Student: The target is subunit B of the Rnf electron transport complex from Pseudomonadota: MGGIVALESLVDRIDAVLPQTQCQACDYSACRPYAEAVASGQAPIDRCHPGGQETLESIANLVSVDPSPYLQGVLDQYRPPTTVRVDLDTCVGCVKCIQACPVDAIVGAPKQAHVVISALCTGCNLCIEPCPVDCIEIVPHDGSGSNNDAMREQSRSRYQAKQARMVRANQSKTENYLKAKQLIKRDLLV

The starting binder is a nanobody, numbered sequentially along its chain: QVQLQESGGGLVQAGGSLRLSCAASEHLDSHLATGWFRQAPGKEREFVAAIFRPLGITYYADSVKGRFTISRDNAKRTQYLQMSSLKPEDTAVYYCAALKYYSEENPQENADYWGQGTQVTVSS

How does it sit?

Tutor: All structures and outcomes here are computed, with the interface assessed in predicted models rather than measured. In CDR1, D29 and S30 meet the target's D66, P69 and Y70, while L32 rests on V63 and V65. CDR2 lays P54 and L55 against a hydrophobic, helical patch formed by target A6, L7, L10 and V63. Its F52, I57 and Y59, together with Y101 and Y102 in CDR3, cover the target stretch from S40 to R47.

Student: What happens with F52L in CDR2 and Y102V in CDR3?

Tutor: The variant ranks about the same, so the starting design stays. L52 still touches target G41 and adds S40, and V102 keeps the backbone hydrogen bond to G41. Meanwhile, binder I57 loses S40, and Y59 loses its hydrogen bond to Q42. The changes may offset one another.

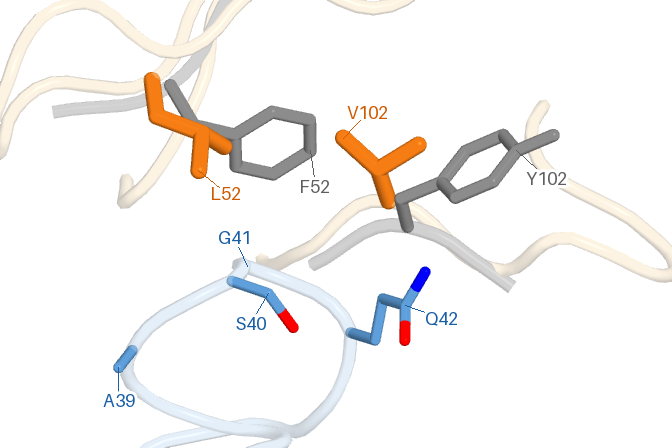
F52L and Y102V beside target A39 to Q42, with old side chains gray, new ones orange and target residues blue. Throughout, dashed lines are the polar contacts of just the one model drawn; only those that persist from model to model count as bonds in the text.

Student: And Y102F alone?

Tutor: It ranks worse. Only a hydroxyl is removed, and the backbone bond to target G41 survives. The contacts don't explain the loss, and valine also lacked that hydroxyl in the paired variant.

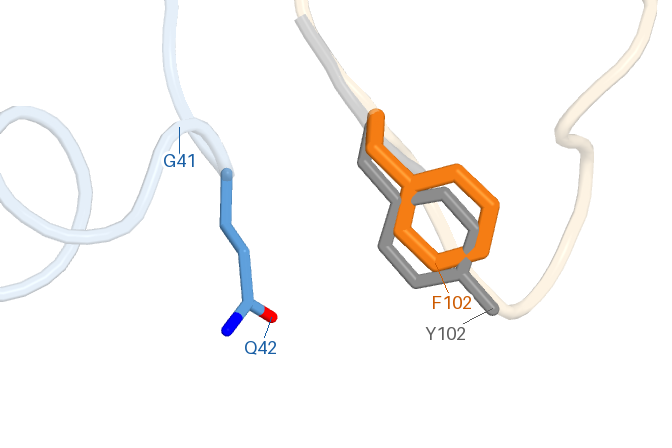
Y102F beside target G41 and Q42.

Student: What about E104L, further along CDR3?

Tutor: That is predicted to impair binding. Neither side chain makes a lasting target contact, so the cause is unclear. Swapping a charge for a hydrophobic group might affect the loop itself.

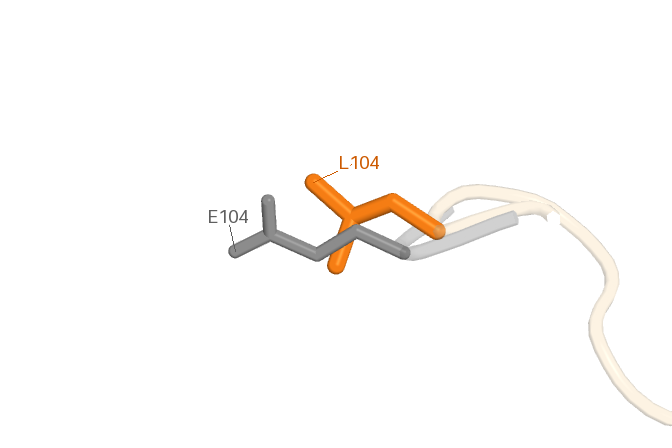
E104L, with no target residue close enough to draw.

Student: How do I57D and K100D fare together?

Tutor: They bring a large predicted loss, and the binder has no reliable placement. I57 had rested against target S40, while K100 grazed Y70. Aspartate may be costly to bury, or the added negative charge may suit this surface poorly, but neither edit can be singled out.

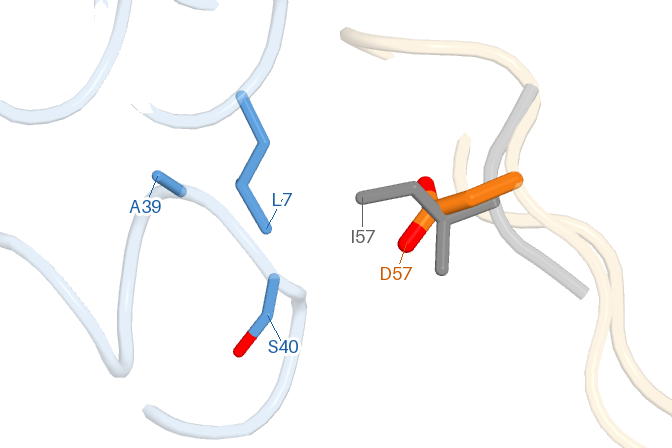
I57D laid onto the earlier pose, near target L7, A39 and S40.

Student: Suppose we combine F52H and Y101F?

Tutor: The variant ranks far worse, again with an uncertain pose. F52 had covered target G41. Y101 had lain across Q42, A43 and P44 and hydrogen-bonded to R47. Phenylalanine cannot make that bond, and histidine makes position 52 more polar, so either could contribute.

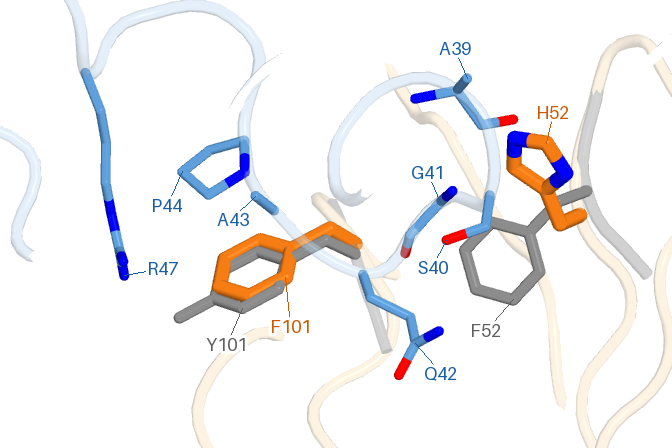
Y101F and F52H near target A39 to P44 and R47.

Student: What does R53Y do in CDR2?

Tutor: The ranking is essentially unchanged, and the edit is not kept. Arginine touched target S64 and hydrogen-bonded to its backbone, whereas tyrosine finds no stable partner. Binder F52 gains A39 and S40, while P54 loses L10. The arginine's bond therefore seems dispensable, or is compensated for.

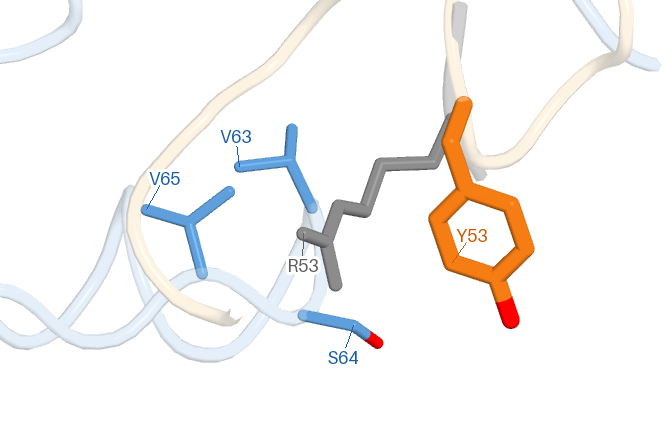
R53Y beside target V63, S64 and V65.

Student: How about L32Q in CDR1?

Tutor: The modelled interface improves, making this the best design so far. Leucine pressed against target V63 and V65. Glutamine only brushes them, but also reaches lightly toward V38, G41 and A43. Its amide may suit a spot where backbone polar groups border the valines, though such faint contacts don't settle the reason.

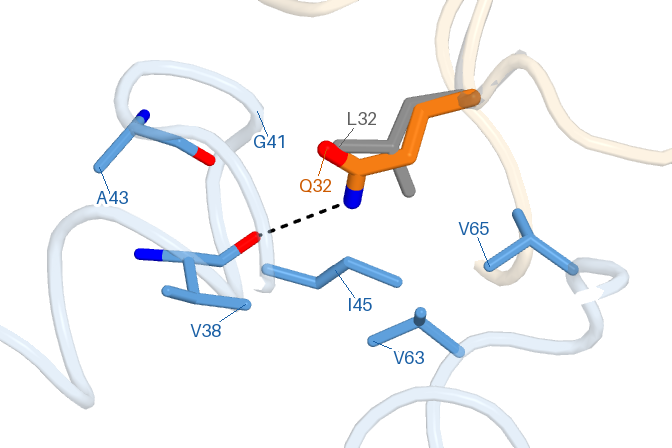
L32Q among target V38, G41, A43, I45, V63 and V65.

Student: With Q32 carried forward, what do D29E and Y101H do?

Tutor: The pair is a predicted loss. E29 preserves the backbone bond to target D66. H101 still lies on Q42, A43 and P44 but lacks the hydrogen bond to R47. The binder also shifts, and its Y59 stops packing against Q42. This variant alone cannot separate the two edits.

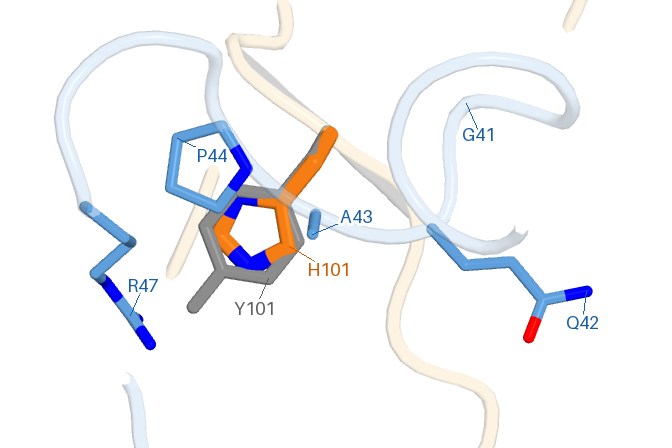
Y101H near target G41 to P44 and R47.

Student: And L55F in CDR2?

Tutor: The modelled interface deteriorates sharply. Leucine nestled against target A6, L7 and L10, and phenylalanine holds none of them consistently. The pose moves, and binder P54 comes away from V63. Both side chains are hydrophobic, so shape is the likely problem: a broad, rigid ring may not fit where a branched chain does.

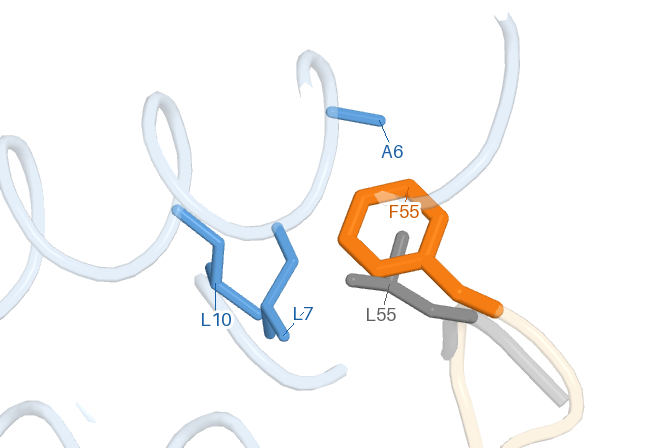
L55F beside target A6, L7 and L10.

Student: What comes of S30R in CDR1?

Tutor: It ranks worse than the best design so far. Arginine keeps contact with target P69 and forms a salt bridge with D66, but the backbone hydrogen bond to Y70 disappears. The binder's D29 also ends up near D66, pairing two negative charges. Those costs plausibly outweigh the salt bridge.

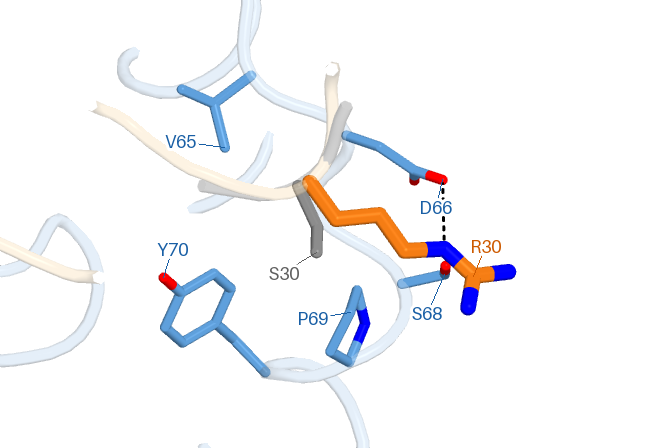
S30R near target V65, D66, S68, P69 and Y70.

Student: What about Y59N in CDR2?

Tutor: That edit is predicted to impair binding. Tyrosine hydrogen-bonded to the target's S40 backbone and to Q42, and also leaned on Q42. Asparagine keeps none of this, probably because it is too short. Elsewhere, binder S30 and Q32 gain hydrogen bonds to the backbones of D66 and A43, respectively, and I57 reaches L7, but these apparently don't make up the difference.

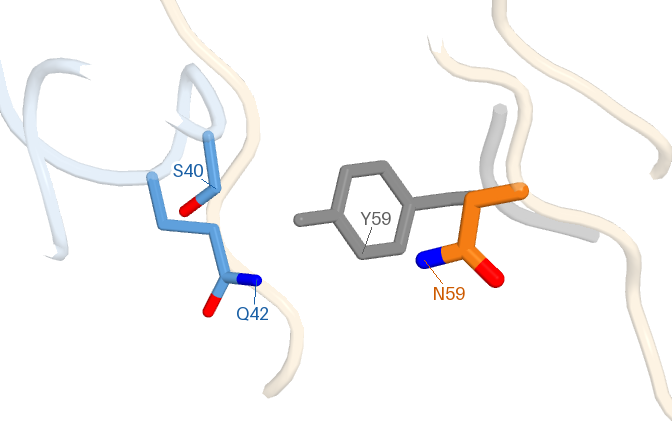
Y59N beside target S40 and Q42.

Student: How does Y101H do by itself?

Tutor: It ranks worse, so it is a setback even without D29E. The smaller ring still covers target Q42, A43 and P44, but the bond to R47 is missing. This suggests that tyrosine's reach and hydroxyl are useful here.

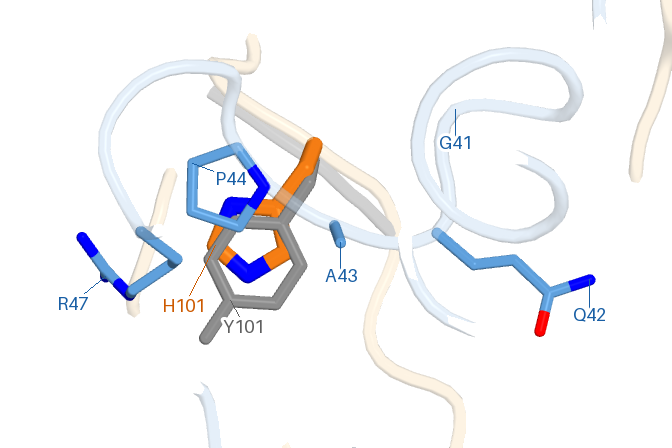
Y101H alone, near target G41 to P44 and R47.

Student: And P54R in CDR2?

Tutor: The predicted loss is large, with no trustworthy pose. Proline sat against target L10 and V63. Arginine would bring a long, charged chain to that nonpolar patch, and removing proline may also loosen the loop.

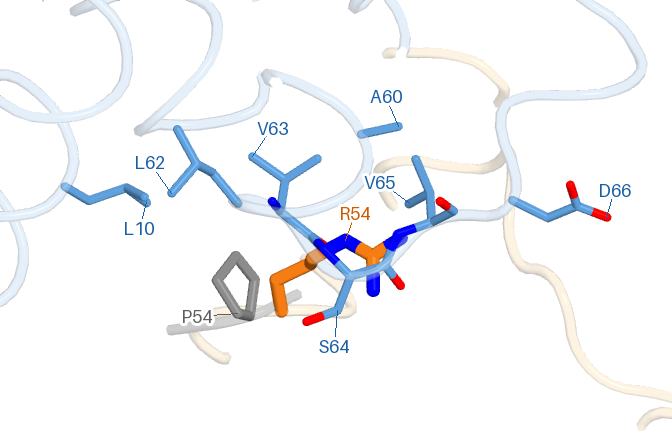
P54R laid onto the earlier pose, near target L10, A60 and L62 to D66.

Student: What if P54M is paired with Y101F?

Tutor: That variant ranks far worse, and its placement is also unresolved. Methionine is hydrophobic but lacks the compact ring that met target L10 and V63, while phenylalanine lacks the hydroxyl for R47. Y101F appears in two heavy losses but never alone, so its share is unknown.

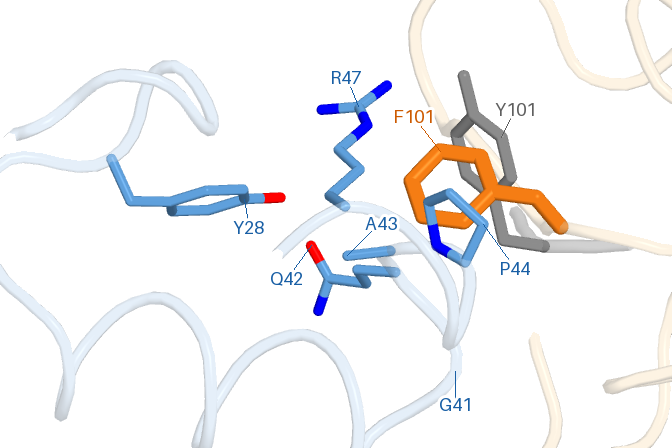
Y101F laid onto the earlier pose, near target Y28, G41 to P44 and R47.

Student: What do K100R and N110G do in CDR3?

Tutor: Together they are predicted to improve binding, and both are kept. Lysine only grazed target Y70, whereas arginine packs against it, perhaps because its flat guanidinium group suits an aromatic ring. Position 110 has no persistent target contact before or after, though glycine could alter the loop's shape. Neither edit can take sole credit.

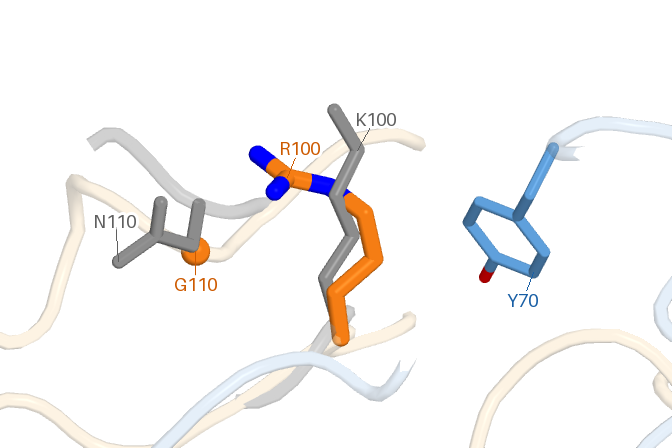
K100R and N110G, with target Y70.

Student: Which design is best overall?

Tutor: The one carrying L32Q, K100R and N110G, which ranks far better than the start and has a confidently predicted interface: QVQLQESGGGLVQAGGSLRLSCAASEHLDSHQATGWFRQAPGKEREFVAAIFRPLGITYYADSVKGRFTISRDNAKRTQYLQMSSLKPEDTAVYYCAALRYYSEENPQEGADYWGQGTQVTVSS

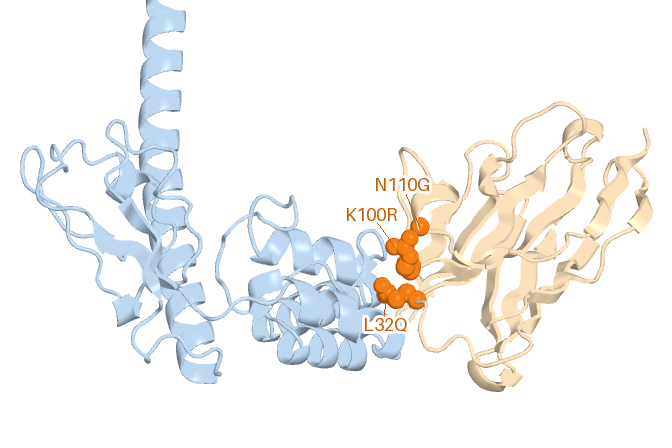
The final complex, with the target pale blue, the binder pale orange and the changed side chains as orange spheres.

Student: So what does this target want from a binder?

Tutor: The predictions favor compact hydrophobic residues, P54 and L55, against target A6, L7, L10 and V63. They favor tyrosines at binder positions 59 and 101, the first reaching target S40 and Q42 and the second covering Q42 to P44. Y101's bond to R47 is absent from the final model, so its importance remains uncertain.

They also favor glutamine at 32 beside the target's valines, serine at 30 near P69 and Y70, and arginine at 100 against Y70, at least alongside G110. Backbone bonds from binder 29 and 102 to target D66 and G41 persist, while position 53 appears more tolerant.

The predictions argue against arginine at 30 or 54, phenylalanine at 55, shorter side chains at 59 or 101, and paired aspartates at 57 and 100. Y102F and E104L are also best avoided, although their contacts don't reveal why.